Scientist: An arginine on a loop of the target, the FMN reductase (NADH) RutF, meets side chains from every CDR of our starting nanobody.

The target is: MALADHASDTMTALATASEDDVFAIPTVEKQVYRDGMARLAAAVNIITSTGEGGWVGFTASAVTSVTDSPATLLVCVNKGVQAHATLSANRILCVNTVAGPHEDLAMAFAGGSKDMATRFAGAEWTTMVTGAPVLEGAAVAFDCRVSNIMSGASHDVFFCEVLAVRHSPEADALVYHARKFHRLS

The starting binder is: QVQLQESGGGLVQPGGSLRLSCAASGFTFSDGVMNWVRQAPGEGREWVSSIYLTDGKTYYADSVKGRFTIARDNVKNTLYLLMDSLKSDDTAVYYCARREGIPPGDFADYDSWGQGTQVTVSS

The predicted pose of the binder on its target:
Amino acid sequence: MALADHASDTMTALATASEDDVFAIPTVEKQVYRDGMARLAAAVNIITSTGEGGWVGFTASAVTSVTDSPATLLVCVNKGVQAHATLSANRILCVNTVAGPHEDLAMAFAGGSKDMATRFAGAEWTTMVTGAPVLEGAAVAFDCRVSNIMSGASHDVFFCEVLAVRHSPEADALVYHARKFHRLS
Amino acid sequence: QVQLQESGGGLVQPGGSLRLSCAASGFTFSDGVMNWVRQAPGEGREWVSSIYLTDGKTYYADSVKGRFTIARDNVKNTLYLLMDSLKSDDTAVYYCARREGIPPGDFADYDSWGQGTQVTVSS
Repeated sequence: MALADHASDTMTALATASEDDVFAIPTVEKQVYRDGMARLAAAVNIITSTGEGGWVGFTASAVTSVTDSPATLLVCVNKGVQAHATLSANRILCVNTVAGPHEDLAMAFAGGSKDMATRFAGAEWTTMVTGAPVLEGAAVAFDCRVSNIMSGASHDVFFCEVLAVRHSPEADALVYHARKFHRLS
Repeated sequence: QVQLQESGGGLVQPGGSLRLSCAASGFTFSDGVMNWVRQAPGEGREWVSSIYLTDGKTYYADSVKGRFTIARDNVKNTLYLLMDSLKSDDTAVYYCARREGIPPGDFADYDSWGQGTQVTVSS
């Protein structure tokens, strides 16, 4: 029996069966997905790096811990953001989880500006071990080397090994939920 | 399909005022973030202002704070930018644009753009 004939019959049966096959269900409409994700409360982060063109940074909420063995987090980065090329080339970044006073700063890094120097001018920055800019007064900062990049259609997933951590002991949190910023203390 | 159309641009003297409008169709103002973004000749795009449609909270770039006001009219489905104390540095094409809510990276996350309206500030 030819594999092509068997596979073709199987695919035809799936197409005509009209069953509750989860793999035949289309993904949700974009607005339905966006409305759902807006209710998934998330910390607000400014992702920073440096390279031949100087400092780069952008606001992101798609950051999560992967494992502590070794200390690893991930960041999802839209392939179209200005900073993507620098992150891909230099393989270093800092995750600066912002505190409550940083709402305007997070918007500045989210909305784009004429140049990166303008984005950074609204705050004080230092470094830890990689040279990536570290936000003074961040709730926490994770200074990282990128160990792996998994490519998706619109986004890349950056796996980042954490080399240094700094936090502000009494900093409150800034949370994004229901399309609003919330300050938690 | 979402369509955005800006109007109200023009030539104005320094210190003058303009009101830009952005008529929206293909969706209603209920959720999301509406924005004004500008681009001066030979330069990159610069975010100007945002309004969150869920609660009306507004945000401004430092370069325009105190001079510009973003507003909306849900009945007319229209976004506004009220510009006062205009300077030559405000000369640009002004775009209204829609972005979905989570603060992501750069302009790659904006999903609808208008065609733009020219504002020229000169004596």

Colleague: That is target R179. Numbering runs sequentially along each chain, without an antibody scheme. Every structure and binding verdict here comes from computation, not from experiment.

Scientist: Each candidate is made from the incumbent, the best design so far, and compared with it. Take G105V with D111E, in CDR3. Binder G105 makes a backbone-to-backbone hydrogen bond with target T59, and binder D111 a salt bridge with target R34. True or false: the pair is predicted to favor binding.

Colleague: False; it is predicted to disfavor binding, so the start stays. The pose is too uncertain to read. Valine may crowd the backbone pairing, or glutamate may overreach, but I cannot separate the edits.

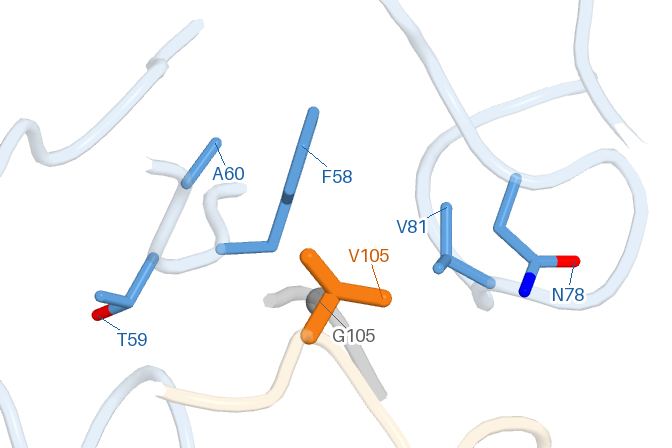
G105V near target F58, T59, A60, N78 and V81, with the old side chain gray, the new one orange and target residues blue. Dashes in these pictures mark polar contacts in a single prediction; the text goes by what most predictions agree on, which may be fewer bonds.

Scientist: Binder K57, in CDR2, forms a salt bridge with target E103. Is K57H an improvement or a regression?

Colleague: A predicted regression, and it is dropped. Histidine is shorter and mostly uncharged, but without a reliable pose I cannot tell whether charge or the fit of its ring matters.

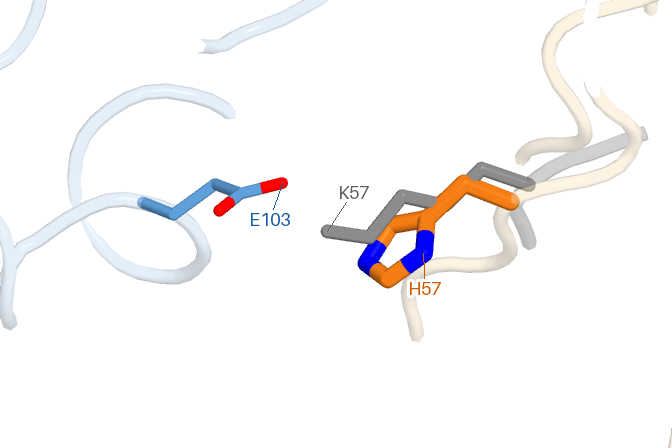
K57H beside target E103.

Scientist: Binder P104, in CDR3, only grazes target T59, A60 and A110. Is P104S an upgrade or a downgrade?

Colleague: A large predicted upgrade, and it becomes the incumbent. Serine lightly touches the same residues, plus target F58 and V81. Such faint contacts hardly explain the gain. My inference is that removing proline's backbone constraint lets the loop settle better against the target's strand.

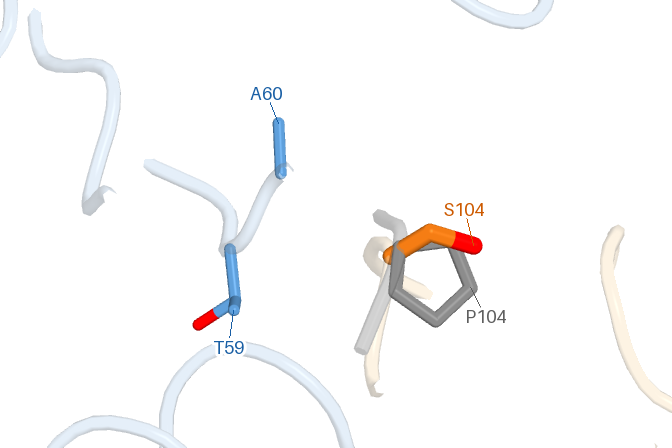
P104S beside target T59 and A60.

Scientist: Binder V33, in CDR1, has no lasting contact with the target. True or false: V33I would favor binding.

Colleague: False; predicted binding is about the same, so valine stays. Isoleucine brushes target Y176. Elsewhere, binder R99 gains a hydrogen bond to the backbone of target A110, while binder I102 stops resting on target S61. Those changes may cancel.

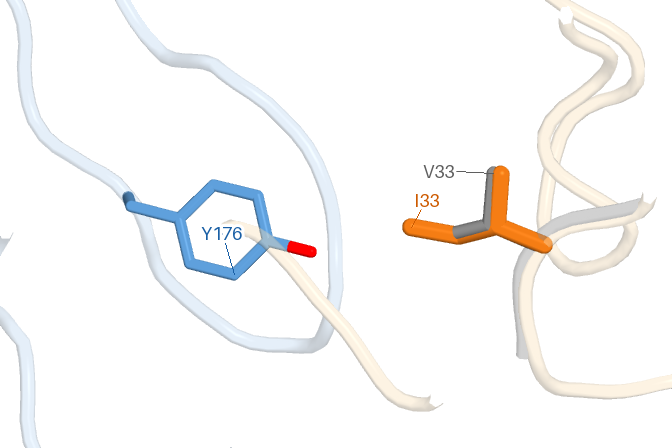
V33I beside target Y176.

Scientist: Now Y52F with T54V, in CDR2. Binder Y52 lies against target M107, Y176 and F181. Binder T54 leans on target R179 and hydrogen-bonds to its backbone. Improvement or regression?

Colleague: A predicted improvement, and both edits carry forward. F52 keeps the ring's contacts, V54 stays against R179 without the hydrogen bond, and binder R99 gains a bond to the backbone of target A110. A patch of methionine and aromatic rings may prefer phenylalanine, which has no hydroxyl to pull away from water, but neither edit can take the credit alone.

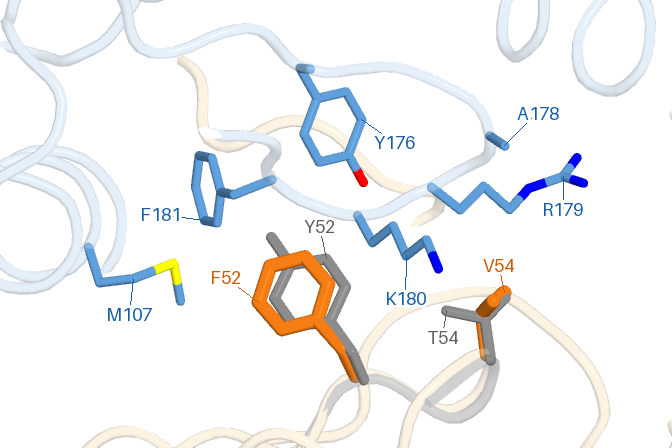
Y52F and T54V among target M107, Y176, A178, R179, K180 and F181.

Scientist: Binder I102, in CDR3, sits against target V44 and Y176, with a backbone hydrogen bond to the latter. Is I102V an upgrade or a downgrade?

Colleague: Neither; a sideways move in the predictions, so isoleucine stays. Valine retains only the packing against Y176. Binder G101 picks up a backbone bond to that tyrosine, and binder P103 loses its packing with target A110. Perhaps either branched side chain covers the tyrosine well enough.

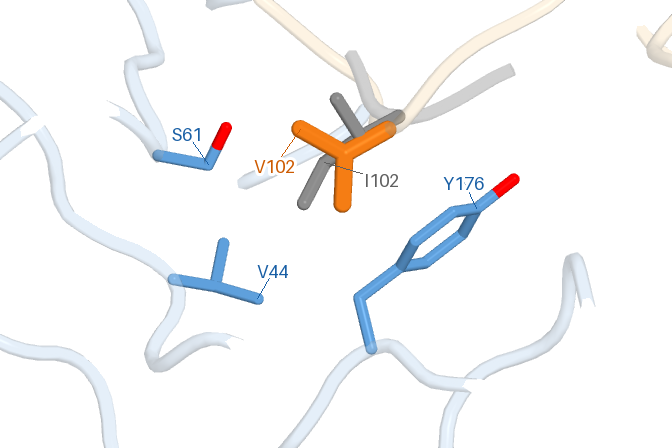
I102V with target V44, S61 and Y176.

Scientist: In the incumbent, binder S104 just skims target T59 and A60. True or false: S104D would favor binding.

Colleague: False; modelled binding is essentially unchanged, and serine stays. The aspartate skims those residues and target S61, while binder D109 loses its hydrogen bond to target N78. Tolerance of a charge fits the idea that escaping proline matters more than serine's own chemistry.

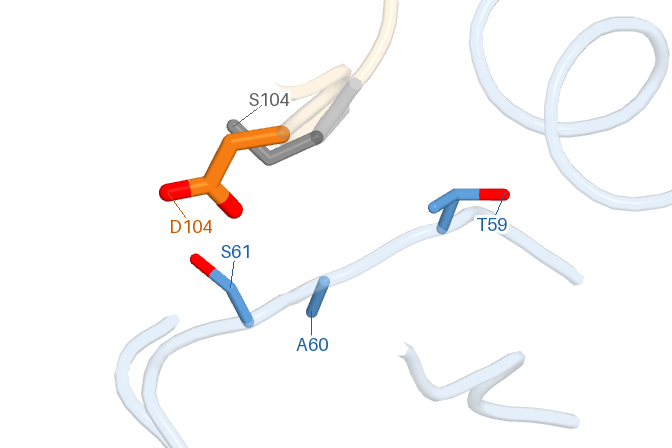
S104D near target T59, A60 and S61.

Scientist: Binder V54 rests on target R179. Is V54A an improvement or a regression?

Colleague: Neither; it is predicted to perform on par, and valine stays. Alanine makes only glancing contact with target A178, R179 and K180. Shrinking the side chain costs so little that valine's packing probably contributes little.

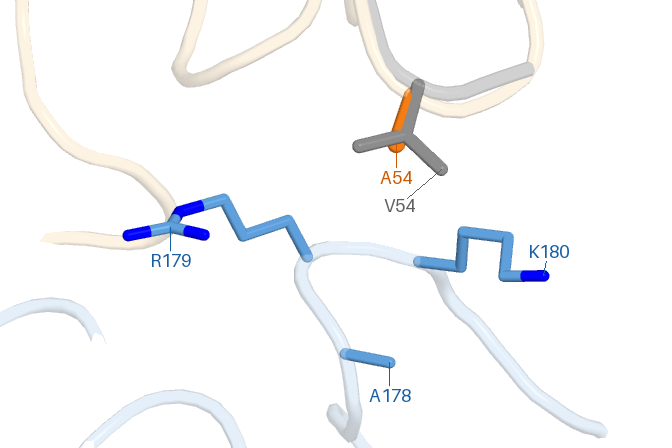
V54A beside target A178, R179 and K180.

Scientist: Binder Y59, in CDR2, hydrogen-bonds to target E103 and lies across target E103, D104, M107 and F181. Is Y59K an upgrade or a downgrade?

Colleague: A predicted downgrade, so tyrosine stays. Lysine still lies against target E103 and forms salt bridges with it and target D104, but gives up M107 and F181. Binder W47 also comes away from target A108. Charge pairing, which competes with water, apparently cannot replace a ring covering the nonpolar patch.

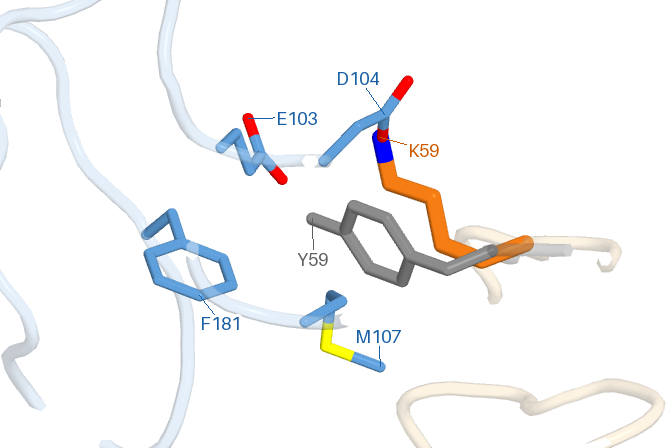
Y59K with target E103, D104, M107 and F181.

Scientist: Consider K57N with E100D. Binder K57 pairs with target E103. Binder E100, in CDR3, leans on target R34 and forms a salt bridge with target R179. True or false: this candidate would favor binding.

Colleague: False; computed binding is about level, and neither edit is kept. D100 preserves the glutamate's contacts, N57 has no persistent partner, and binder V54 loses its packing on target R179. The lysine's salt bridge looks dispensable here, so lost charge alone may not explain K57H.

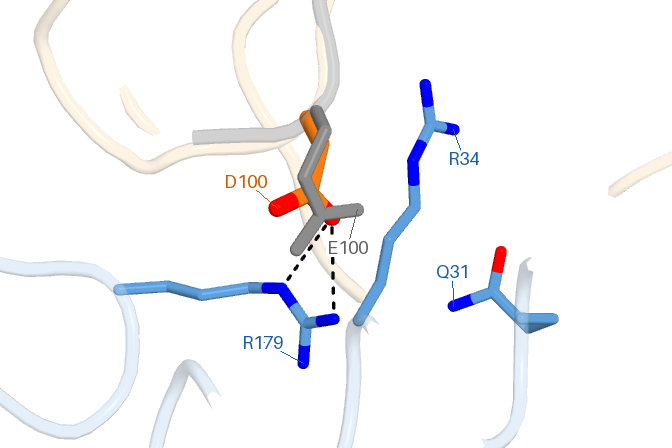
E100D with target Q31, R34 and R179.

Scientist: Back to binder Y59, with its hydrogen bond to target E103 and its ring against that residue, D104, M107 and F181. Is Y59M an improvement or a regression?

Colleague: A large predicted regression, and it is dropped. Methionine touches target E103, D104 and M107, but loses F181 and the hydrogen bond. Binder W47 shifts too: its backbone bond moves from target G112 to G111, and its packing from target A108 and G111 to G112. Methionine may fare so poorly because it offers neither tyrosine's ring and hydroxyl nor lysine's compensating charge.

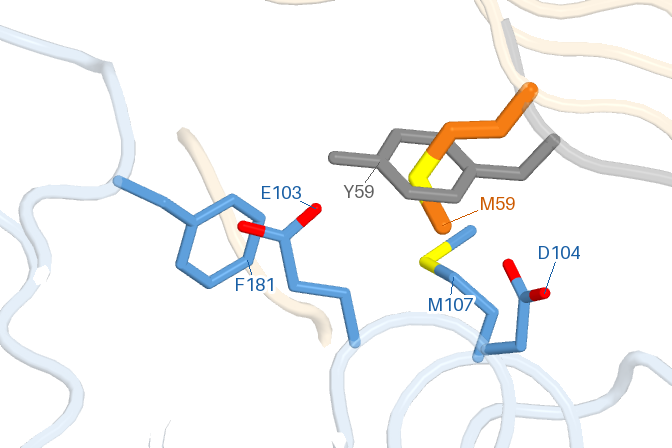
Y59M with target E103, D104, M107 and F181.

Scientist: Binder G32, in CDR1, scarcely reaches target R179. Is G32Y an upgrade or a downgrade?

Colleague: A predicted downgrade, so glycine stays. The tyrosine lies on R179 and hydrogen-bonds to target Q31, as does binder R98. Binder L53 gains packing on R179 while binder D31 and V54 lose it, and binder E100 replaces D31 as the like charge near target D35. The bulky ring seems to rearrange its neighbors at a cost its new contacts do not repay.

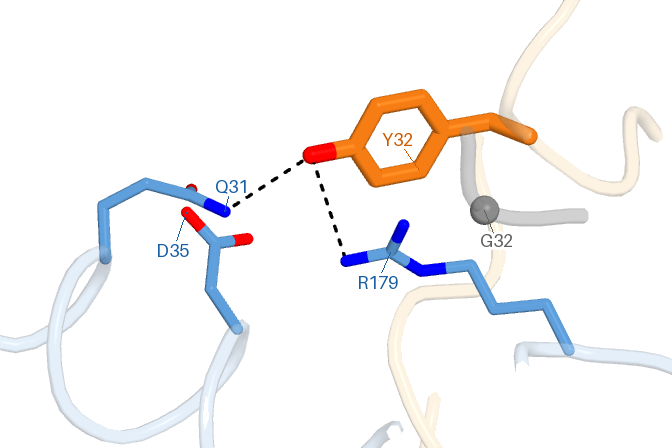
G32Y among target Q31, D35 and R179.

Scientist: Binder S104 has its light contact with target T59 and A60. True or false: S104T would favor binding.

Colleague: False; expected binding is much the same, and serine stays. Threonine grazes target T59 and A110. With serine, aspartate and threonine all comparable, backbone freedom remains the likeliest explanation for their advantage over proline.

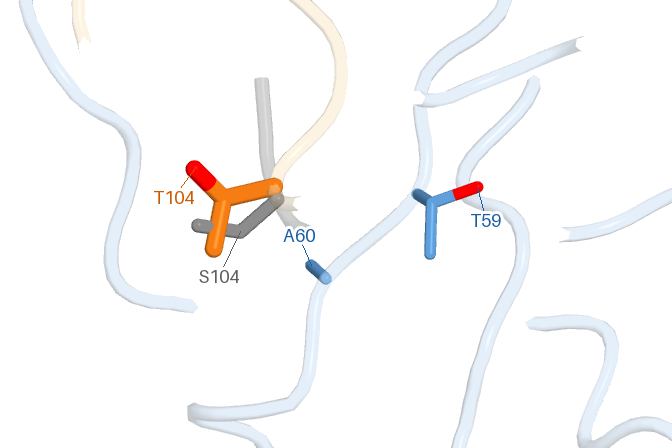
S104T beside target T59 and A60.

Scientist: Binder V33 still lacks a stable target contact, but the incumbent now carries F52 and V54. Is V33I an improvement or a regression here?

Colleague: A predicted improvement, and it joins the incumbent. Isoleucine again only brushes target Y176. Binder R99 gains packing on target A110 as binder P103 loses it, and binder Y110 gains a hydrogen bond to the backbone of target G111. I infer an indirect effect on how CDR3 sits. An edit that is neutral in one background can help in another.

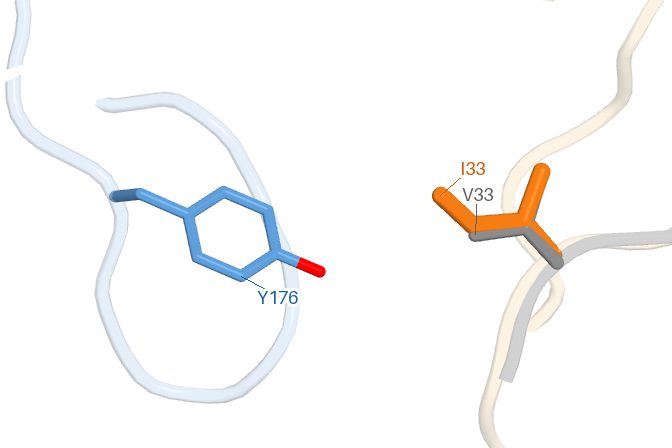
V33I next to target Y176.

Scientist: What about Y59D? The binder's tyrosine still bonds to target E103 and covers it along with D104, M107 and F181. Upgrade or downgrade?

Colleague: A large predicted downgrade, and the incumbent stands. No dependable pose emerges. Presumably aspartate both uncovers the nonpolar patch and brings a negative charge up to the target's acidic E103 and D104.

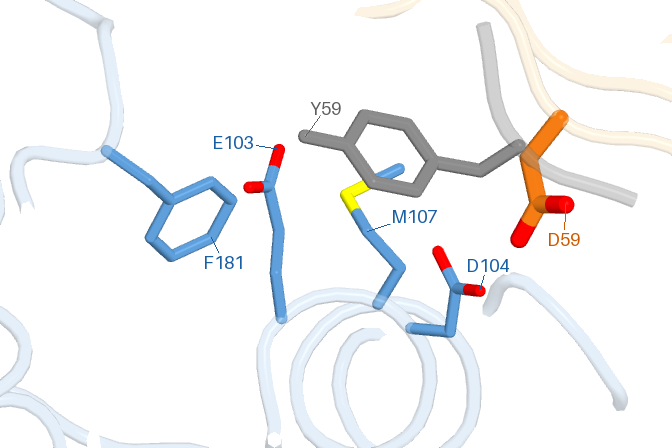
Y59D with target E103, D104, M107 and F181.

Scientist: And E100D alone? Binder E100 rests on target R34 and pairs with target R179. True or false: it would favor binding.

Colleague: False; predicted binding is about equal, so glutamate stays. Aspartate keeps those contacts. Binder G105 gains a backbone bond with target T59, while binder F52 loses its packing on target Y176, binder R99 its packing on target A110, and binder Y110 its bond to target G111. The shared charge seems to matter more than the length.

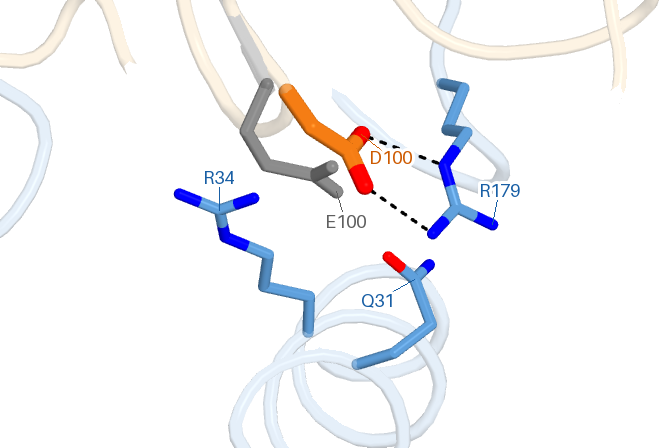
E100D near target Q31, R34 and R179.

Scientist: Which design comes out best overall?

Colleague: The one carrying V33I, Y52F, T54V and P104S. It is predicted to bind far better than the start, and its interface is modelled with confidence.

Its sequence is: QVQLQESGGGLVQPGGSLRLSCAASGFTFSDGIMNWVRQAPGEGREWVSSIFLVDGKTYYADSVKGRFTIARDNVKNTLYLLMDSLKSDDTAVYYCARREGIPSGDFADYDSWGQGTQVTVSS

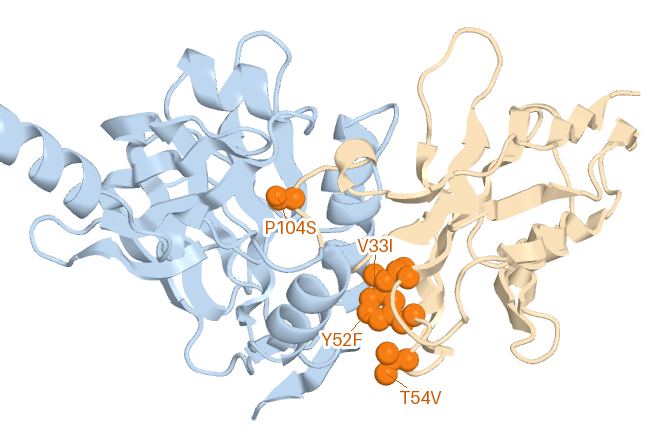
The whole final complex, with the target pale blue, the binder pale orange and side chains that differ from the start as orange spheres.

Scientist: So what does this target want from a binder?

Colleague: The predictions favor aromatic and nonpolar cover for target M107, Y176 and F181, supplied by binder W47, F52, Y59 and I102. Tyrosine at 59 is the clearest preference, probably because it serves both that patch and target E103. They also favor a small polar residue in place of proline at binder 104, and isoleucine at 33 once F52 and V54 are present.

Around that core, binder acids meet target bases: E100 with R179, D111 with R34, D106 with R119, and framework E43 and E46 with K114. Those pairings appear in the model, though no candidate isolates their worth. There is latitude for valine at binder 102, alanine at 54 and aspartate at 100. The predictions argue against lysine, methionine or aspartate at 59, histidine at 57, tyrosine at 32, and G105V combined with D111E.